A binder for this site on the bacterial ferric uptake regulation protein has two kinds of chemistry to satisfy. An extended strand offers backbone hydrogen bonds, while the neighbouring helices and loops mix greasy side chains with polar ones that are costly to bury without a partner.

The target sequence: MLLKAMTNSRNTIQRQLVLSAVRQLQNHPTADEVYQEVQKNCPTISRATVYRNLKLLAEEGEIRLRNISGSPERYDHICSNHYHLRCEQCGKVMDVEMPYMASLDEEVRKRNKYLIKSHDLTFVGLCPECAKKKH

The starting design, a 94-residue minibinder: GEDDDDDDLSLLVTIKVEDGKPSALISLTHRGVTNTYPGKVEKISPDRIRITLNGLLAFVADLKARKLYFIQPDMPVYSDKFKNVPGVMPYDLN

Predicted complex (target, then binder):
């Protein structure tokens, strides 16, 4: 028995390739890293298409754009507020396992008249692999 | 430009069942270039299989209903409720 289905919904296929690439590249990929991953199965895909889909996915809340100091813009499949470590040796960006510290937002509110929605923290140090190499 | 060429993207899923054993090929055509990959096939039930391309694209084929559903990878598909998830797109299997 032989069965075939053809799809012509280009936006759905391209969007899913980009989304899946972000989810598979667990190092908070840059746009260029996502492009390289998608190219493996779609060699003719353009950078513009990948970047447009990253923007759309972030606008839709499927992924989150992270601005990490000292690093290109990165994309995170985890959209909840959490913290990151940037390794100053290899440049990896890793999740930090701790609860969101809403008390920092509250301390700023107590001392100022700002409307505080959230905050970001990036720790700078060495990832486990780079820390092991240092003596 | 490159935006015009993106309108040519298409995907063909081919399913072959021999001696009760399903296999799948996934062909991605973009800008006149076709790349064909073996799909990883996983039986869900007697008439239903999951097909994945390298963890990037996923489908459920209902061989009795002759329908293919485009789904997110790792989506739970144990019940018919997956059909109601936003973004799940049905296609005819011919």
């Amino acid at each position: 028995m032989l069965l075939k289905a053809m799809t012509n919904s280009r936006n759905t296929i391209q969007r899913q390739l980009v989304l899946s690439a972000v989810r598979q590249l667990q190092n908070h990929p840059t746009a260029d890293e996502v492009y390289q991953e998608v190219q493996k199965n779609c060699p003719t895909i353009s950078r513009a298409t990948v970047y447009r889909n990253l923007k759309l996915l972030a606008e839709e809340g499927e992924i989150r754009l992270r601005n990490i100091s000292g690093s290109p813009e990165r994309y995170d499949h985890i959209c909840s507020n959490h913290y990151h470590l940037r390794c100053e040796q290899c440049g990896k960006v890793m999740d930090v396992e701790m609860p969101y510290m809403a008390s920092l937002d509250e301390e700023v509110r107590k001392r100022n008249k700002y409307l505080i929605k959230s905050h970001d923290l990036t720790f700078v140090g060495l990832c486990p692999e780079c820390a092991k190499k240092k003596h | 430009g490159e935006d015009d060429d993106d309108d040519d993207l298409s995907l063909l899923v081919t399913i072959k069942v021999e001696d009760g054993k399903p296999s799948a090929l996934i062909s991605l055509t973009h800008r006149g270039v076709t790349n064909t990959y073996p799909g990883k096939v996983e039986k869900i039930s007697p008439d239903r299989i999951r097909i994945t391309l390298n963890g990037l694209l996923a489908f459920v084929a209902d061989l009795k209903a002759r329908k293919l559903y485009f789904i997110q990878p790792d989506m739970p598909v144990y019940s018919d409720k997956f059909k109601n998830v936003p973004g799940v797109m049905p296609y005819d299997l011919n």

The binder's first strand pairs with target residues M1 to T7, and its other strands and loops meet the helices and the stretch from N41 to T44. All structures and outcomes here are computed, and none has been confirmed by experiment.

## Candidate 1: N35F

With N35F in place, predicted binding rises. On the binder's third strand, asparagine only grazes target P43, whereas phenylalanine rests against both P43 and T44. A flat ring probably covers their exposed carbon atoms better than a small amide can. This design becomes the running best.

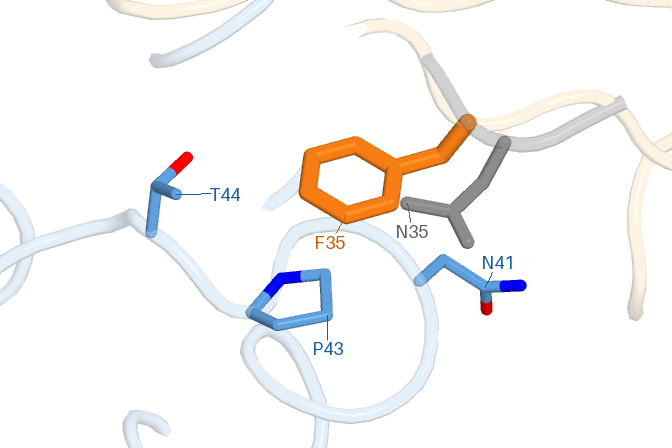
Binder edit N35F near target N41, P43 and T44, with the old side chain gray, the new one orange and target residues blue. In every panel, a dashed line is a polar contact in that particular model; some don't hold up in repeat predictions, and the text doesn't count them.

## Candidate 2: L57K, P73I, L93F

Compared with the running best, L57K, P73I and L93F produce much looser predicted binding. Binder L57 lies against target I13, Q16 and L17, and lysine holds none of these contacts. The binder's I73 merely brushes target Q24, while its F93 extends from target L3 to K4 and A5. A charge facing a greasy helix patch is the likeliest culprit, though it is not tested alone. All three edits are dropped.

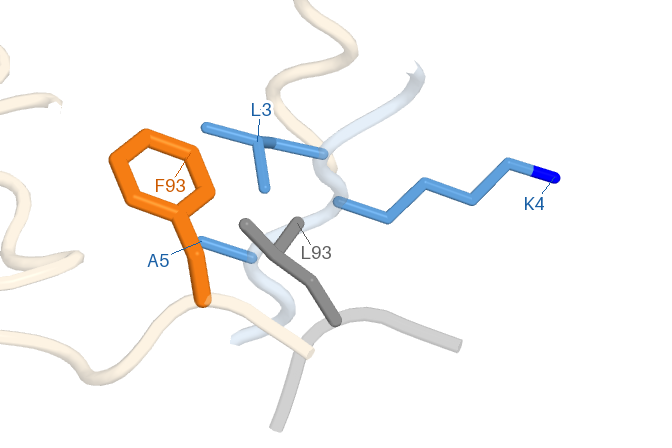
Binder edit L93F beside target L3, K4 and A5.

## Candidate 3: G55F, D92A

When it comes to G55F and D92A, predicted binding gets worse. Phenylalanine gives a binder loop a firmer contact with target Q24, and position 92 stays marginal. The contacts offer little explanation, although the loop may need glycine's flexibility. Neither edit is kept.

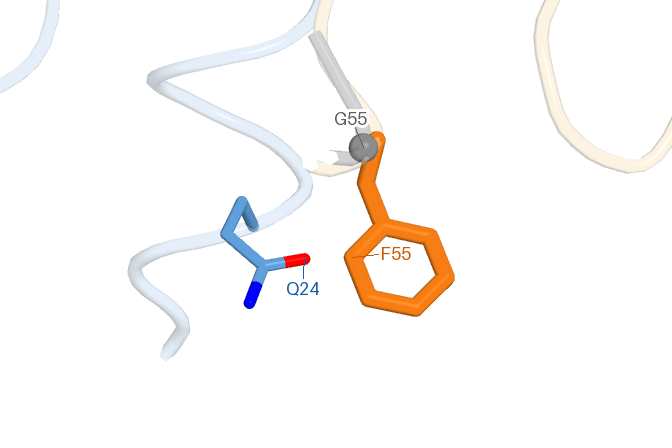
Binder edit G55F beside target Q24.

## Candidate 4: E2A, D6S, V85I

Judged against the running best, E2A, D6S and V85I confer essentially no change in predicted binding. In the binder's opening helix, position 2 has no lasting contact either way, and serine gives up D6's salt bridge to target R52. Binder I85 meets target Q16 as valine does. The bridge appears dispensable, and the running best stands.

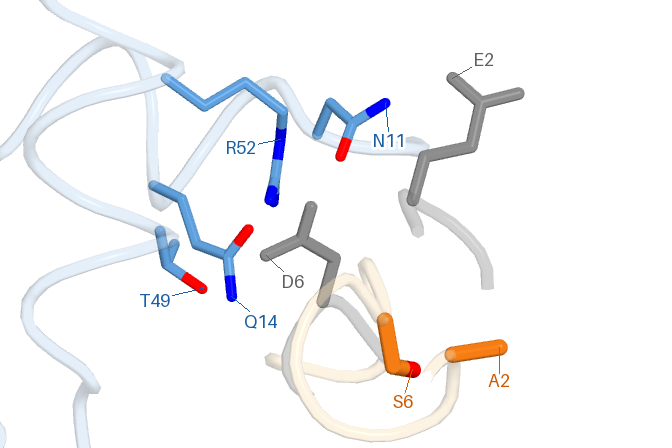
Binder edits D6S and E2A, with target N11, Q14, T49 and R52.

## Candidate 5: D3E

With D3E in place, predicted binding stays level. The edit lengthens an acidic side chain in the same binder helix, and neither version settles against the target. It is not adopted here.

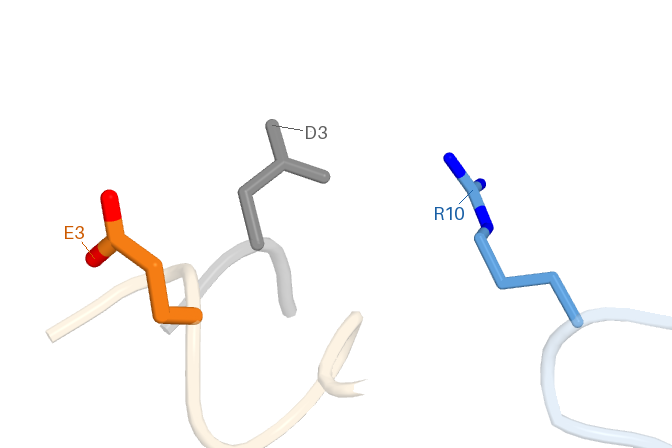
Binder edit D3E, with target R10.

## Candidate 6: L53W, M75W

L53W and M75W, set against the running best, produce looser predicted binding. On the binder's fifth strand, tryptophan keeps L53's contact with target N41 and adds L17, but binder Y37 stops resting on N41. Binder position 75 stays clear of the target. The large ring at 53 may crowd its neighbours, and both edits are discarded.

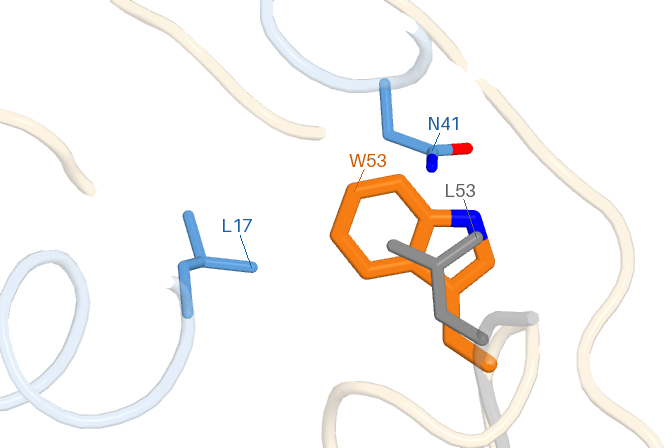
Binder edit L53W beside target L17 and N41.

## Candidate 7: S10T, F70Y

For S10T and F70Y, predicted binding gets worse. On the binder's seventh strand, tyrosine gains a hydrogen bond to target Q16 but loses phenylalanine's contact with T12. Threonine at binder position 10 skims only target T7, where serine skims several residues. The new hydrogen bond may not repay the cost of taking a hydroxyl out of water, though either edit could be responsible. Neither stays.

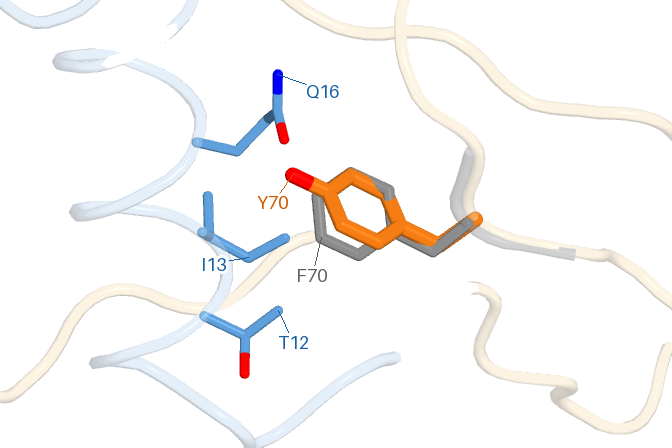
Binder edit F70Y beside target T12, I13 and Q16.

## Candidate 8: E2Q, D6N, D8E

Measured against the running best, E2Q, D6N and D8E confer no appreciable change in predicted binding. Binder position 2 remains unengaged, position 6 again loses its bridge to target R52, and the longer E8 lies more fully against target R10. These acidic positions seem tolerant, and the running best is unchanged.

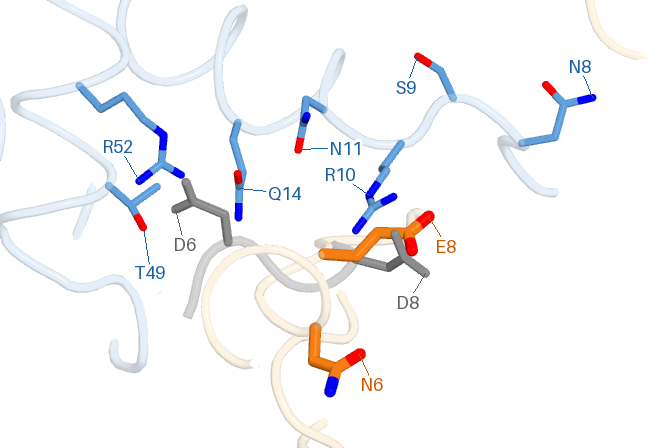
Binder edits D8E and D6N, with target N8 to N11, Q14, T49 and R52.

## Candidate 9: D3E, L11A

With D3E and L11A in place, predicted binding rises. Since D3E alone makes no difference, L11A probably deserves the credit. Alanine keeps the binder's strand pairing with target T7, adds another hydrogen bond to it from the backbone, and trades side-chain contact with T7 for I13. Nearby, binder D5, D7 and D8 gain polar links to target R10, T49 and N11, respectively. A smaller side chain may let this segment sit closer. Both edits carry forward.

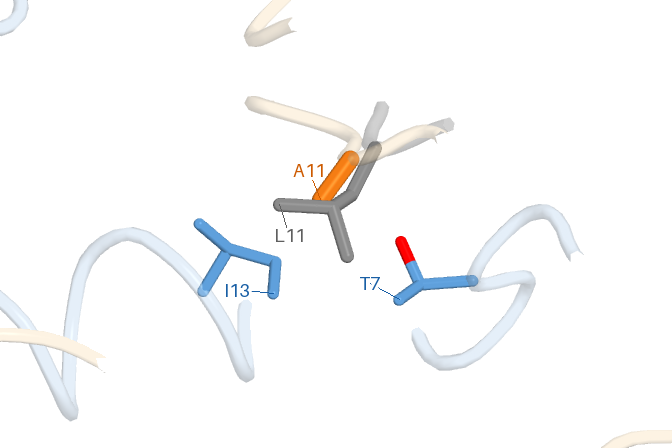
Binder edit L11A beside target T7 and I13.

## Candidate 10: V17F

V17F, compared with the running best, produces equivalent predicted binding. At the end of the binder's paired strand, phenylalanine keeps valine's backbone hydrogen bond and side-chain contact with target M1. The extra bulk brings no evident benefit, so valine stays.

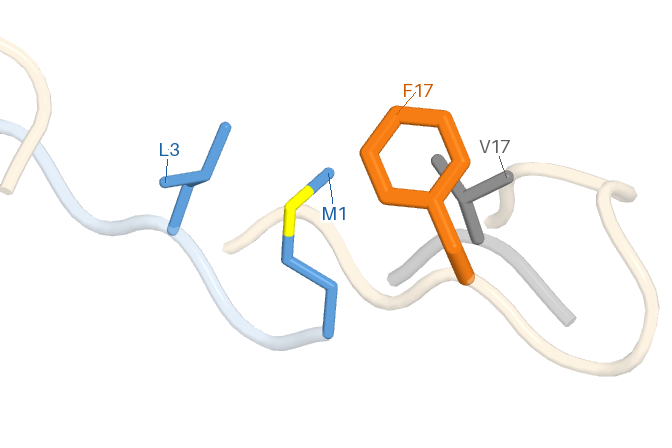
Binder edit V17F, with target M1 and L3.

## Candidate 11: V17S

As for V17S, predicted binding stays where it was. Small, polar serine preserves the same contacts with target M1. Three very different side chains behave alike, suggesting that this position contributes mainly its backbone. Valine is again retained.

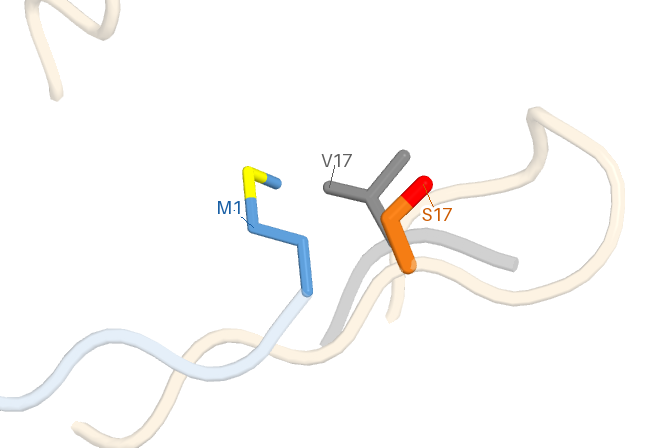
Binder edit V17S beside target M1.

## Candidate 12: A11L, F35Y, Q72E

Judged against the running best, A11L, F35Y and Q72E confer greatly diminished predicted binding. Restoring leucine removes the extra hydrogen bond to target T7, and the binder's links from D5 to target R10 and D8 to target N11 disappear. Binder Y35 still covers target P43 and T44. In a binder loop, E72 turns a hydrogen bond with target R23 into a salt bridge, but sits near the target's negative E62. Renewed crowding and charge repulsion may both contribute, and the set is dropped.

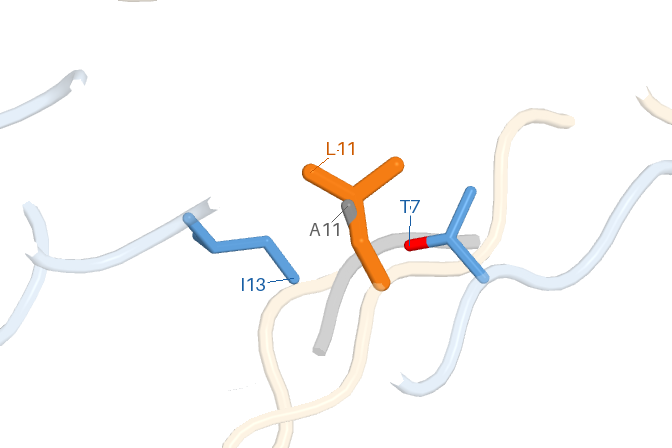
Binder edit A11L beside target T7 and I13.

## Candidate 13: Y37Q, Q72L

With Y37Q and Q72L in place, predicted binding falls sharply. Binder Y37 leans on target N41 and hydrogen bonds to its backbone, while glutamine hardly reaches it. Leucine at binder position 72 cannot hydrogen bond to target R23, and a new salt bridge from binder D74 to R23 does not rescue the design. Two polar anchors vanish together, so their shares are unknown. Both edits are rejected.

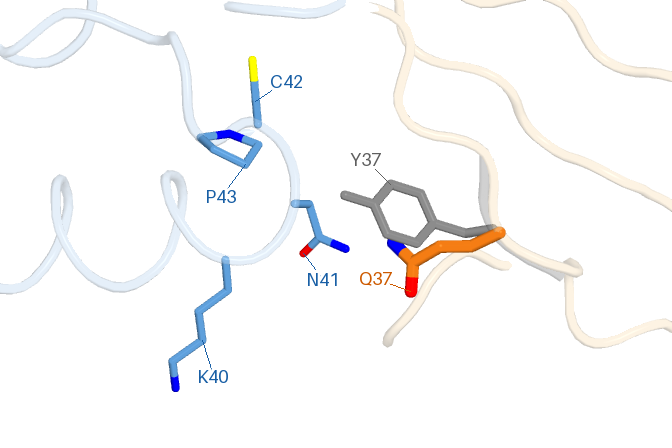
Binder edit Y37Q beside target K40, N41, C42 and P43.

## Candidate 14: L9I, M89E

L9I and M89E, compared with the running best, produce tighter predicted binding. In the loop before the binder's first strand, isoleucine touches target I13, Q14 and C42 just as leucine does, but loses a backbone hydrogen bond to Q14. Binder position 89 has no stable contact before or after. The contacts do not account for the gain, and both edits join the running best.

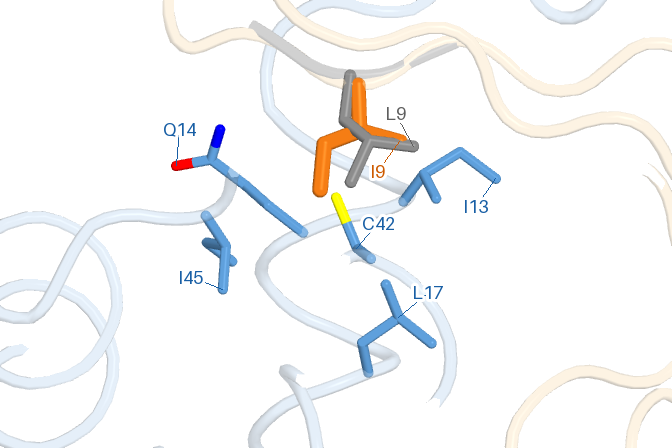
Binder edit L9I, with target I13, Q14, L17, C42 and I45.

## Candidate 15: L56A, A65E, F70L

When it comes to L56A, A65E and F70L, predicted binding gets better. Binder A56 gives up side-chain contact with target L17, S20 and Q24 but keeps its backbone hydrogen bond to S20. Binder L70 only grazes target T12 and I13, where phenylalanine presses on both and on Q16, and position 65 remains out of contact.

Meanwhile, binder L53, L57 and Q72 gain contacts with target N41, I13 and Q16, respectively. Less bulk may let the helix settle against the sheet, though no single edit can be credited. All three carry forward.

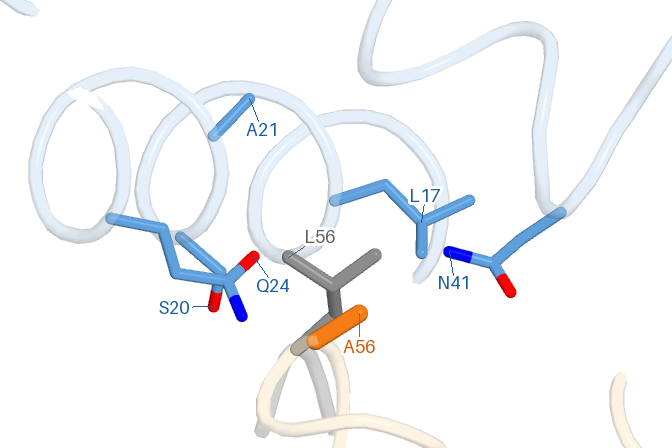
Binder edit L56A, with target L17, S20, A21, Q24 and N41.

## Candidate 16: D8S, I9L

Judged against the running best, D8S and I9L confer diminished predicted binding. Serine loses binder D8's close contact with target R10 and its hydrogen bond to the backbone of target N11. Leucine touches the same residues as isoleucine. Losing the acid is the more visible cause, but side-chain shape at binder position 9 could also matter. Neither edit is kept.

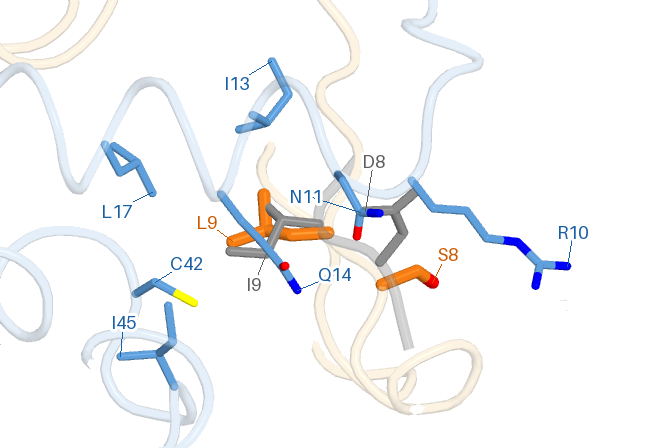
Binder edits I9L and D8S, with target R10, N11, I13, Q14, L17, C42 and I45.

## Candidate 17: L12Y, L28A

With L12Y and L28A in place, predicted binding drops steeply. On the binder's paired strand, tyrosine meets target K4 instead of leucine's partner, M6. On its second strand, alanine no longer reaches target N41. Either lost leucine could matter, and the smaller alanine may also loosen the binder's own fold. Both edits are discarded.

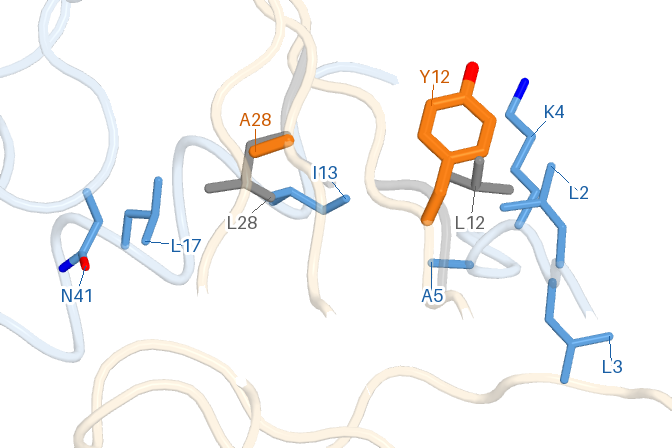
Binder edits L12Y and L28A, with target L2 to A5, I13, L17 and N41.

## What this target wants

The best design is candidate 15, whose confidently modelled interface is predicted to bind far better than the start. It carries D3E, L9I, L11A, N35F, L56A, A65E, F70L and M89E.

Its sequence: GEEDDDDDISALVTIKVEDGKPSALISLTHRGVTFTYPGKVEKISPDRIRITLNGALAFVADLKERKLYLIQPDMPVYSDKFKNVPGVEPYDLN

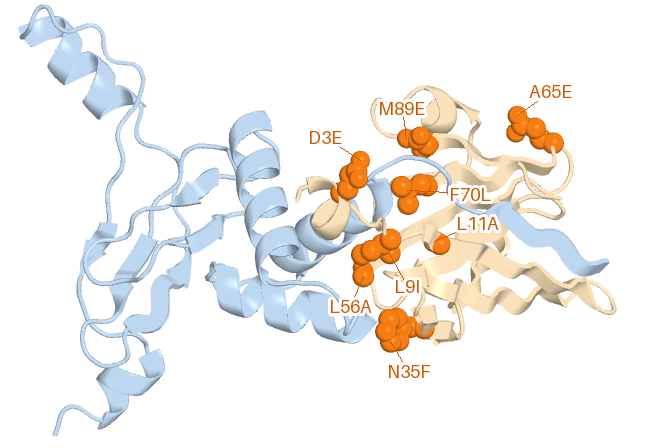
The final complex, with the target pale blue, the binder pale orange and side chains that differ from the start as orange spheres.

The predictions favor a binder that pairs its backbone with target M1 to T7 through positions 11, 13, 15 and 17, with a small side chain at 11 and wide latitude at 17. They favor phenylalanine at binder position 35 over target P43 and T44.

Evidence from grouped edits is less certain, but it points to medium-sized nonpolar side chains at binder positions 9, 12, 28, 53 and 57, and modest bulk at 56 and 70. The favored polar anchors are binder D8 by target R10 and N11, binder Y37 on target N41, and neutral binder Q72 between target Q16 and R23.

The same predictions argue against a charge facing target I13 and L17, an acid near target E62, and large rings at binder positions 53 and 55. On this surface, a close fit appears to matter more than added bulk.